The target is an RNase H type-1 domain-containing protein from Trifolium, and the sequence used here may represent a single domain of it. Its binding site combines an exposed strand with neighbouring helices and loops.

Target sequence: MPASGWVCLNTDGASKGEAGASGCGGILQHDNGTWLAGFAKFLGNTTAYMAEIWGLYEGLCLARNLGITRLEVQVDSEALVKAIQGSNVGGNMYWNIMKKIQELLNLDWEIRLTHIYREANRCADILANMGSNLAANKMIYEEPPLEVRQVLFDDFRGVSLPRVVLM

The binder is a nanobody (VHH), which starts as: EVQLAESGGGLVEPGGSLRLSCAASGRIESVLVMGWGRQAPGKQRELVATITEGGDTDYVDSVKGRFTISRDNAKNTVYLQMNSLKPEDTAVYYCNAKAILDDGTIVVSWGQGTQVTVSS

Backbone model:
């Protein structure tokens, strides 16, 4: 890993219907957009929001296990970002996993967490949907699976070069 | 982004006291939580004390009754009064902040650290 940059984590959740088969997924990319790792996880039957929360939790765990020290986290759930901003830990059913997320965010690394539009989160969405269909409990991808390769190619062309700004 | 500037570390005898301070600066909308962590040689960093914007505090058991955290919200500054210091308190102490920037971004950052040494 280059010493100079931030790793970007994109996560998402997916659910089939209100309480159907659900999954989460995410992608870690170097600051130049190249693939570092990805994951997909089967969650059983749960809500779309719970799946998004699990996606963030699993993504943070993966980034930590890989030794990442500067992490930009991008999610497309406005509700999740607001929950993290408010430090809301009331007695609701999300409290336990949200507490774990808050603990992970506060480890010895640098975190920036932002909301992004759904259209900018396509790889994570694909991985989350793959998770909802997994026979295994979880998959870690050291290379991009086929399902995301076209989206990665399109994103790379759309970005061009990360730093070049001409006046 | 958030810059954290720590001060107050040093060398002290067992039973002595030190007061650490840390100011947060940047394009900050609010600082939700400020706190202190420490890392002793060969150990993982541990969170020592936190204080919320509303003044709620939390401490690790090993420092309860000896350390007091406080903050000045107008200056975005956190303080750690460390009394009855023991050799096992020897560590690099890091300021920590969870903040919302003026563009809505959530930032969790650590300072560069200040050395506290308690030696007999």
């Amino acid at each position: 890993m280059p010493a100079s940059g931030w790793v970007c984590l994109n996560t998402d959740g997916a659910s089939k219907g209100e309480a159907g088969a659900s999954g989460c997924g995410g992608i870690l990319q170097h600051d130049n957009g190249t693939w570092l790792a990805g994951f997909a996880k089967f969650l059983g039957n749960t809500t779309a929001y719970m799946a998004e929360i699990w996606g963030l939790y699993e993504g943070l765990c993966l980034a930590r296990n890989l030794g990442i020290t500067r992490l930009e986290v991008q999610v497309d759930s406005e509700a999740l970002v607001k929950a993290i901003q408010g430090s809301n830990v009331g007695g609701n059913m999300y409290w336990n996993i949200m507490k774990k997320i808050q603990e992970l965010l506060n480890l010895d690394w640098e975190i920036r967490l932002t909301h992004i539009y759904r259209e900018a989160n396509r790889c994570a969405d694909i991985l989350a949907n793959m998770g909802s269909n997994l026979a295994a409990n979880k998959m870690i991808y050291e290379e991009p699976p086929l399902e995301v390769r076209q989206v990665l190619f399109d994103d790379f062309r759309g970005v061009s070069l990360p730093r070049v700004v001409l006046m | 982004e958030v810059q954290l500037a720590e001060s107050g570390g040093g060398l002290v005898e067992p039973g002595g006291s030190l007061r650490l301070s840390c100011a947060a600066s940047g394009r900050i909308e609010s600082v939700l939580v400020m706190g202190w962590g420490r890392q002793a040689p060969g150990k993982q960093r541990e969170l020592v004390a936190t204080i919320t914007e509303g003044g709620d505090t939390d401490y690790v058991d090993s420092v309860k009754g000896r350390f007091t955290i406080s903050r000045d919200n107008a200056k975005n500054t956190v303080y750690l009064q460390m009394n009855s210091l023991k050799p096992e308190d020897t560590a690099v102490y890091y300021c920590n902040a969870k903040a919302i920037l003026d563009d809505g971004t959530i930032v969790v950052s650590w300072g560069q650290g200040t050395q506290v040494t308690v030696s007999s």

All structures and effects described here are predictions, and none rests on a binding measurement. Residues are numbered sequentially along each chain, not by an antibody scheme.

In the starting model, binder CDR3 residues Ile106 and Val108 pair through their backbones with target strand residues Leu113 and Ile111. Nearby, the target's helices present Ile84, Gln85, Gln102, Leu105 and Asn106. Each step alters the binder and is compared with the parent sequence, meaning the best design up to that point.

Thr105Met, in CDR3, is predicted to weaken binding greatly. The threonine rests against Arg112 and Thr114 on the target strand, whereas the methionine variant cannot be placed reliably. A short, beta-branched residue may help hold CDR3 in the extended shape that strand pairing needs.

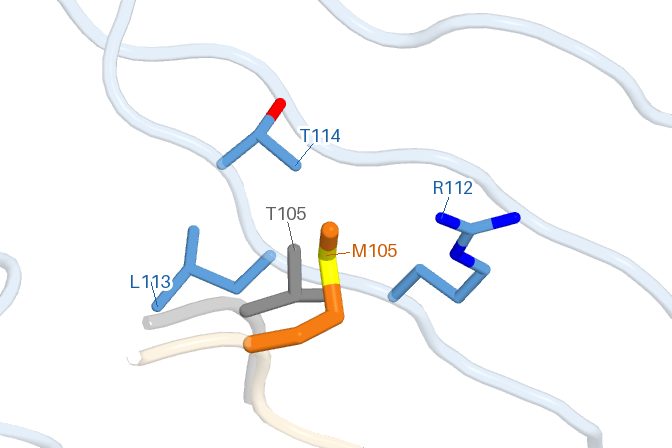
Thr105Met is shown near target Arg112, Leu113 and Thr114, with the old side chain gray, the new one orange and target residues blue. The close-ups each come from a single predicted structure, whose polar contacts are dashed; the text follows the consensus of the predictions, so the two can differ.

With Lys98Met, also in CDR3, the modelled interface deteriorates sharply. The lysine forms hydrogen bonds to target Gln102 and the backbone of target Ile84, and the variant has no dependable binding geometry. Methionine has a similar reach but cannot donate these bonds, which suggests that the charged amino group matters.

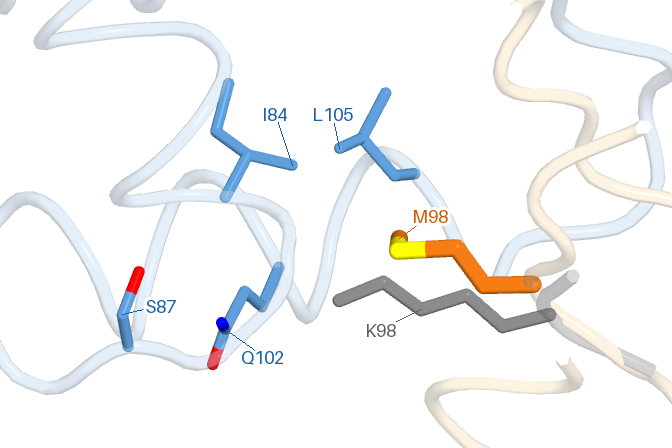
Lys98Met is shown with target Ile84, Ser87, Gln102 and Leu105.

The CDR3 change Gly104Pro is expected to reduce affinity substantially. The glycine backbone hydrogen-bonds to target Gln85, while proline leaves the arrangement of the complex uncertain. Proline lacks an amide hydrogen and restricts backbone angles, either of which could disturb the loop.

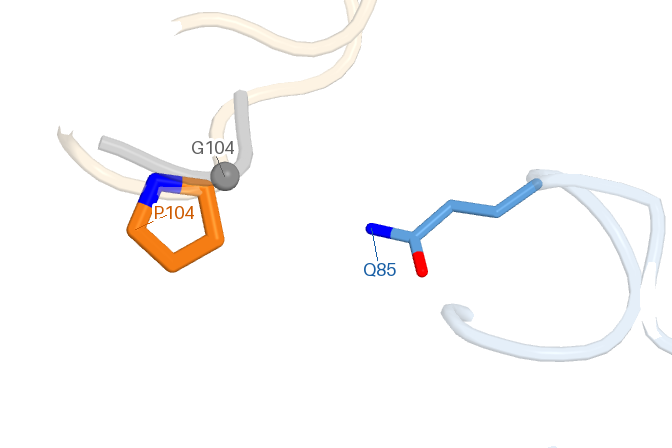
Gly104Pro appears beside target Gln85.

Val108Asn, further along CDR3, leaves predicted binding about the same, so the parent sequence is kept. Valine lies against target Leu105, Asn106 and Ile111. Asparagine preserves the strand pairing and adds hydrogen bonds to the target backbone at Leu105, Leu107 and Trp109. However, binder Asn96, Lys98 and Ser109 each lose a hydrogen bond, which may cancel the gain.

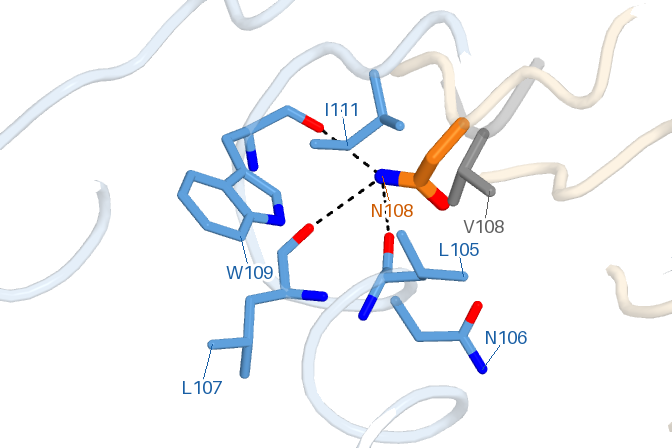
Val108Asn is shown among target Leu105, Asn106, Leu107, Trp109 and Ile111.

Val108His makes little difference to expected affinity and is not retained. Histidine touches the same target residues as valine and keeps the backbone pairing, although the bond from binder Asn96 to target Asn106 disappears. The ring apparently finds nothing new to engage.

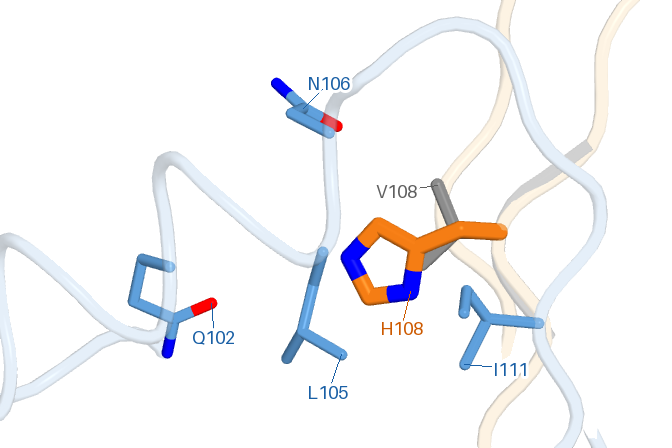
Val108His is drawn with target Gln102, Leu105, Asn106 and Ile111.

After Lys98His, the modelled interaction gets much weaker. No reliable complex emerges to show a replacement for the lysine's bonds to target Ile84 and Gln102. Histidine is shorter and mostly uncharged, so it is probably ill suited to bridging them.

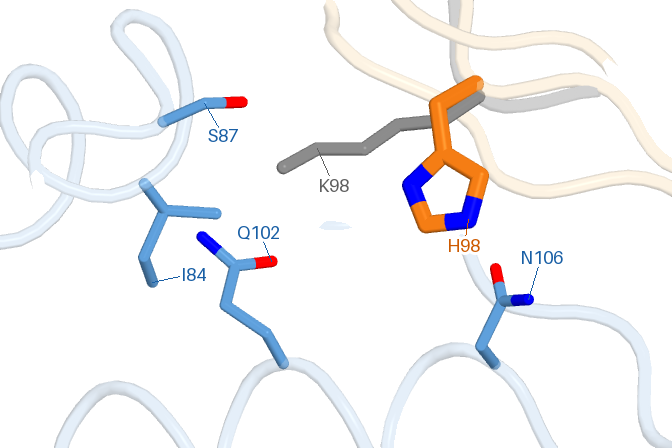
Lys98His is overlaid on the parent sequence's pose, near target Ile84, Ser87, Gln102 and Asn106.

Lys98Gln is predicted to weaken binding. Glutamine is flexible and can donate hydrogen bonds, yet this variant also lacks a well-defined position on the target. A neutral amide seems an inadequate substitute for lysine's charged tip beside the target Ile84 backbone.

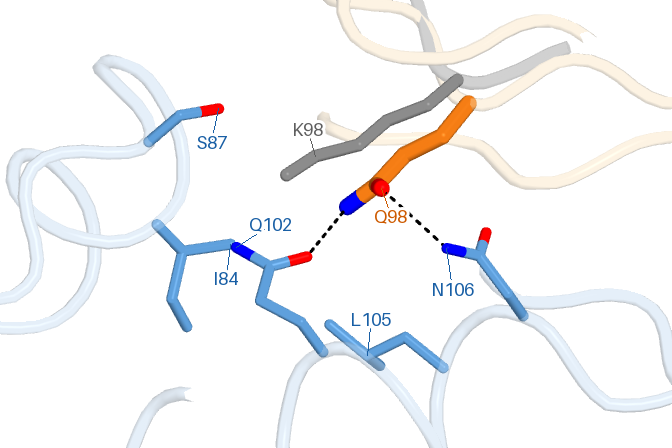
Lys98Gln appears with target Ile84, Ser87, Gln102, Leu105 and Asn106.

Leu32Asn, in CDR1, is predicted to strengthen binding and enters the parent sequence. Leucine simply leans on target Gln85, whereas asparagine forms a hydrogen bond to that residue's backbone. A small polar side chain plausibly suits this spot, where the target helix gives way to a loop and exposes backbone groups.

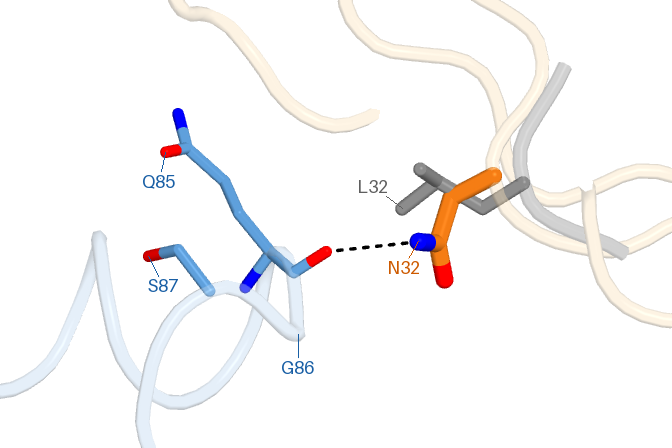
Leu32Asn is shown beside target Gln85, Gly86 and Ser87.

With Gly104Asn, the modelled interaction is essentially unchanged, and glycine stays. Both residues make a backbone hydrogen bond to target Gln85. The position can evidently accept a side chain, so the earlier proline result more likely reflects backbone chemistry than a lack of room.

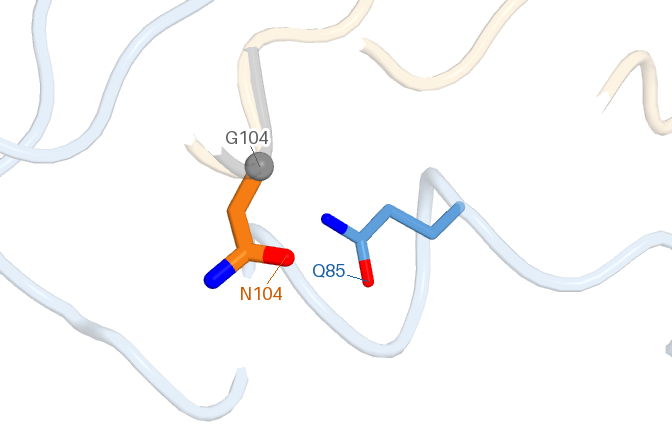
Gly104Asn is drawn next to target Gln85.

Val108Trp is expected to enhance affinity and is carried forward. Tryptophan keeps valine's contacts and backbone pairing while also reaching target Ile84, Arg112 and Leu113. Fuller coverage of this largely hydrophobic patch between helices and strand probably outweighs the loss of the bond from binder Gly104 to target Gln85.

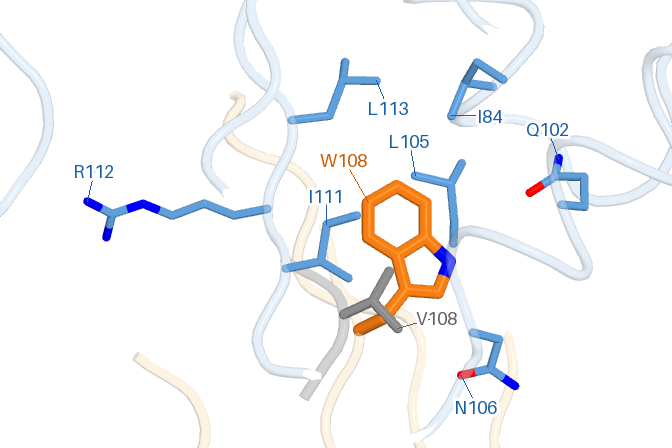
Val108Trp is shown among target Ile84, Gln102, Leu105, Asn106, Ile111, Arg112 and Leu113.

When Asn32His in CDR1 is combined with Val107Arg in CDR3, the modelled interface deteriorates severely. In the current parent sequence, Asn32 only grazes target Gln85, Gly86 and Ser87, and Val107 makes slight contact with target Ile111 and Arg112. The variant gives no trustworthy complex. The new arginine might be repelled by target Arg112, or histidine might fit the loop poorly, but this step cannot separate the two.

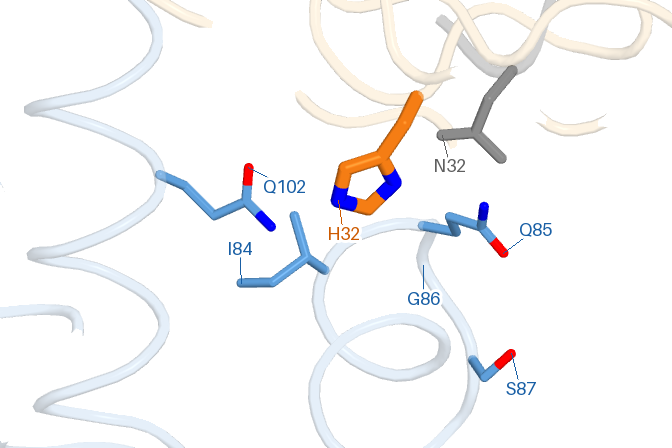
Asn32His appears with target Ile84, Gln85, Gly86, Ser87 and Gln102.

With Val33Thr in CDR1, the modelled interface improves, and the change is kept. Threonine replaces a methyl group with a hydroxyl while preserving the branched shape. Both residues merely brush target Ser87, so the contacts do not explain the gain.

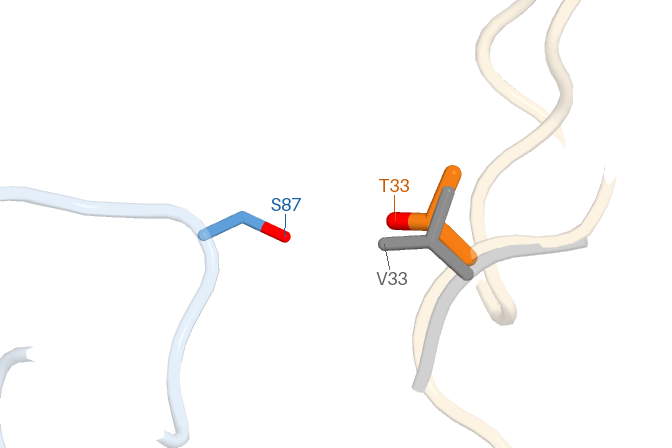
Val33Thr is shown near target Ser87.

Together, the CDR3 changes Ile100Ser and Trp108Val are expected to reduce affinity greatly. Serine gives up most of isoleucine's contact with target Gln85. Valine pairs with the target Ile111 backbone, but its packing shrinks to target Leu105 and Asn106. New contacts from binder Ile106 to target Val81 and binder Ser109 to target Glu110 do not compensate. Lost bulk at either position, or both, is a likely cause.

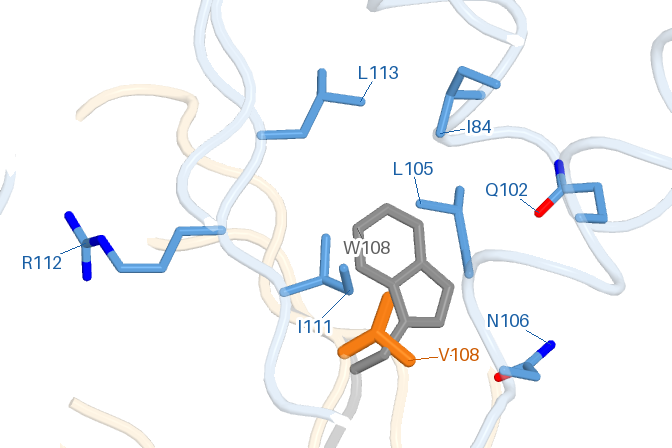
Trp108Val is drawn with target Ile84, Gln102, Leu105, Asn106, Ile111, Arg112 and Leu113.

Thr57Ala in CDR2 and Trp108Leu in CDR3 are jointly predicted to strengthen binding, and both join the parent sequence. Position 57 has no consistent target contact before or after. Leucine covers less surface than tryptophan but sits against target Leu105 and Ile111 and pairs with the Ile111 backbone. Binder Gly104 regains its bond to target Gln85, and binder Asn32 settles against target Gly86. Leucine may let the loops seat better, although an indirect contribution from Ala57 cannot be excluded.

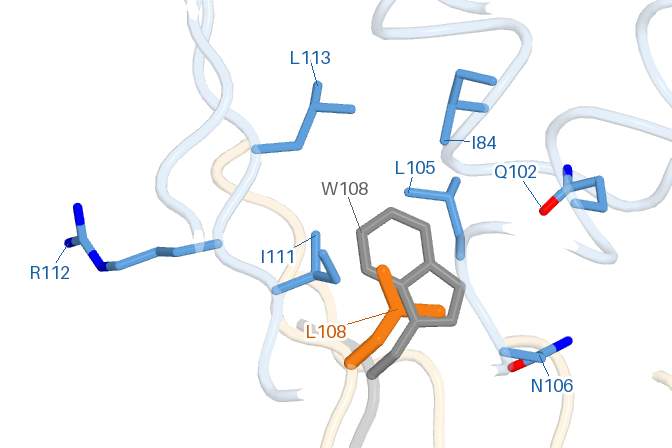
Trp108Leu appears among target Ile84, Gln102, Leu105, Asn106, Ile111, Arg112 and Leu113.

Leu108Asn makes the modelled interaction far weaker. Asparagine bonds to the backbone of target Leu107 and Trp109 but gives up the packing against target Leu105. Binder Asn32 also loses its hold on target Gly86 and Ser87, as does binder Asn96 on target Asn106. Asparagine earlier matched valine, so the drop suggests that leucine provides a hydrophobic fit that neither of them achieves.

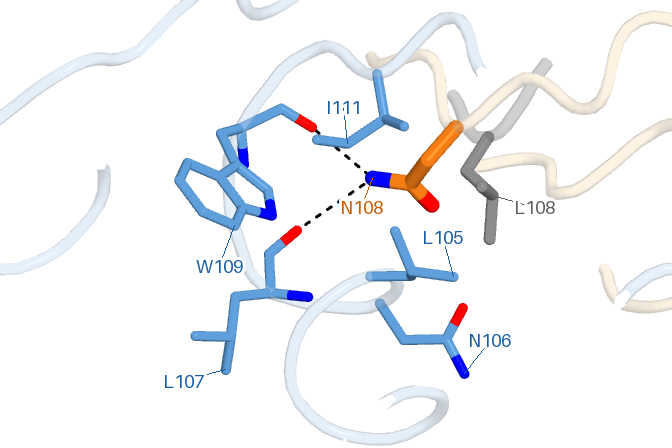
Leu108Asn is shown with target Leu105, Asn106, Leu107, Trp109 and Ile111.

Thr105Tyr is expected to reduce affinity. Threonine now touches target Thr114, while tyrosine also reaches target Arg112 and Glu72, hydrogen-bonding to the latter. Meanwhile, neighbouring binder Gly104 loses its bond to target Gln85. As with methionine, a larger residue without beta-branching may unsettle the CDR3 backbone, here despite added contacts.

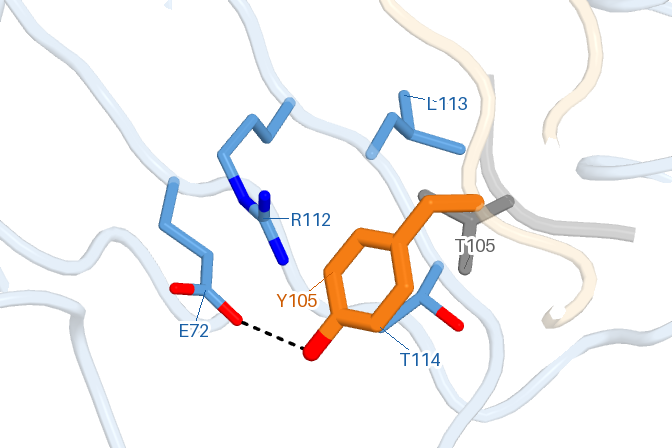
Thr105Tyr is drawn beside target Glu72, Arg112, Leu113 and Thr114.

Following Lys98Tyr, the modelled interface deteriorates markedly. Tyrosine keeps a hydrogen bond to target Gln102 and lies against target Ile84 and Gln85, but lacks lysine's bonds to the Ile84 and Gly86 backbone. CDR1 contacts shift from target Gly86 and Ser87 toward Gln85, and binder Arg45 parts from target Asp108. Engaging the backbone carbonyls at this helix end thus appears central to the lysine's role.

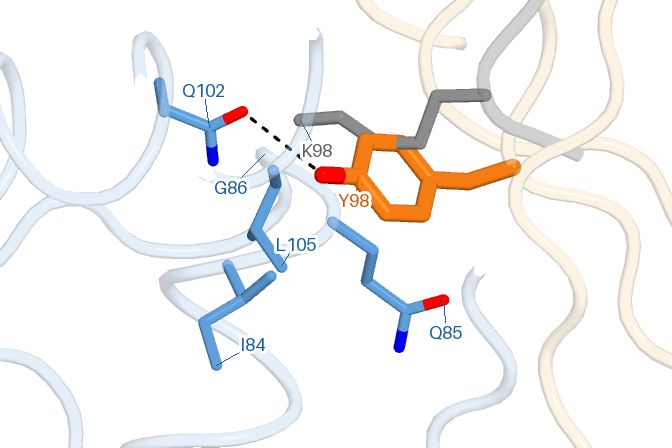
Lys98Tyr appears with target Ile84, Gln85, Gly86, Gln102 and Leu105.

The pairing of Thr33Ser in CDR1 with Ile100Ser in CDR3 is predicted to weaken binding. Position 33 loses its faint contact with target Ser87, and Ser100 scarcely reaches target Gln85. Binder Asn32 loses contacts with target Gly86 and Ser87, and binder Gly104 its bond to Gln85, although binder Ile106 gains target Val81. Both steps containing Ile100Ser fare poorly, which hints that isoleucine is useful, but neither tests it alone.

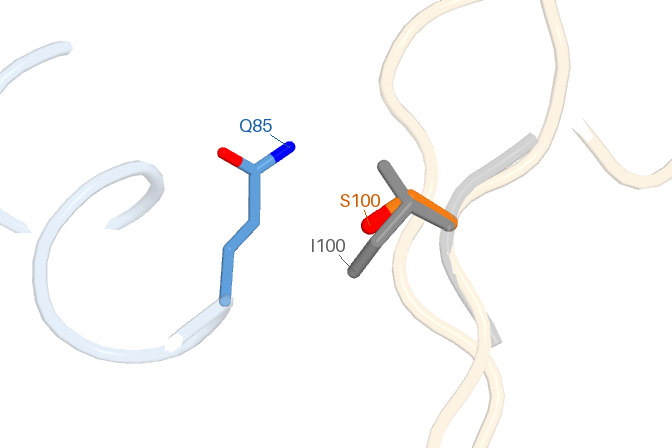
Ile100Ser is shown next to target Gln85.

The best design overall carries Leu32Asn, Val33Thr, Thr57Ala and Val108Leu, the last reached by way of tryptophan. It is predicted to bind much more strongly than the starting nanobody, and its interface is modelled with confidence.

Final sequence: EVQLAESGGGLVEPGGSLRLSCAASGRIESVNTMGWGRQAPGKQRELVATITEGGDADYVDSVKGRFTISRDNAKNTVYLQMNSLKPEDTAVYYCNAKAILDDGTIVLSWGQGTQVTVSS

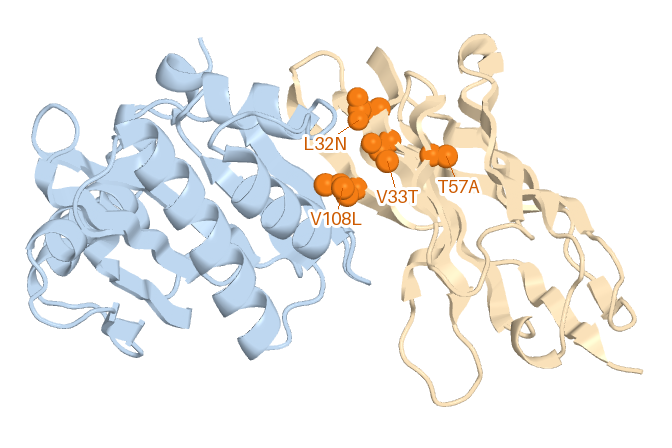
The whole final complex is shown with the target pale blue, the binder pale orange and side chains that differ from the start as orange spheres.

For this target, the predictions favor a CDR3 that pairs with the exposed strand, with binder Ile106 opposite target Leu113 and binder position 108 opposite target Ile111. Position 108 does best with a hydrophobic side chain larger than valine, either tryptophan or, alongside Ala57, leucine. At the end of the target helix, the models prefer binder Lys98 for its bonds to backbone carbonyls, a small polar Asn32 beside the loop, and probably the bulk of Ile100 against target Gln85. Threonine is preferred at binder positions 33 and 105. Further contacts, untested by any change, link binder Glu1, Arg45, Asn96 and Trp110 to target Arg112, Asp108, Asn106 and Leu107, respectively.

The predictions argue against replacing binder Lys98, placing proline at 104, putting large side chains at 105, or trading Leu108 for a small polar residue. They also disfavor His32 combined with Arg107. Added hydrogen bonds bring no predicted benefit in the steps where they displace existing ones elsewhere in the interface.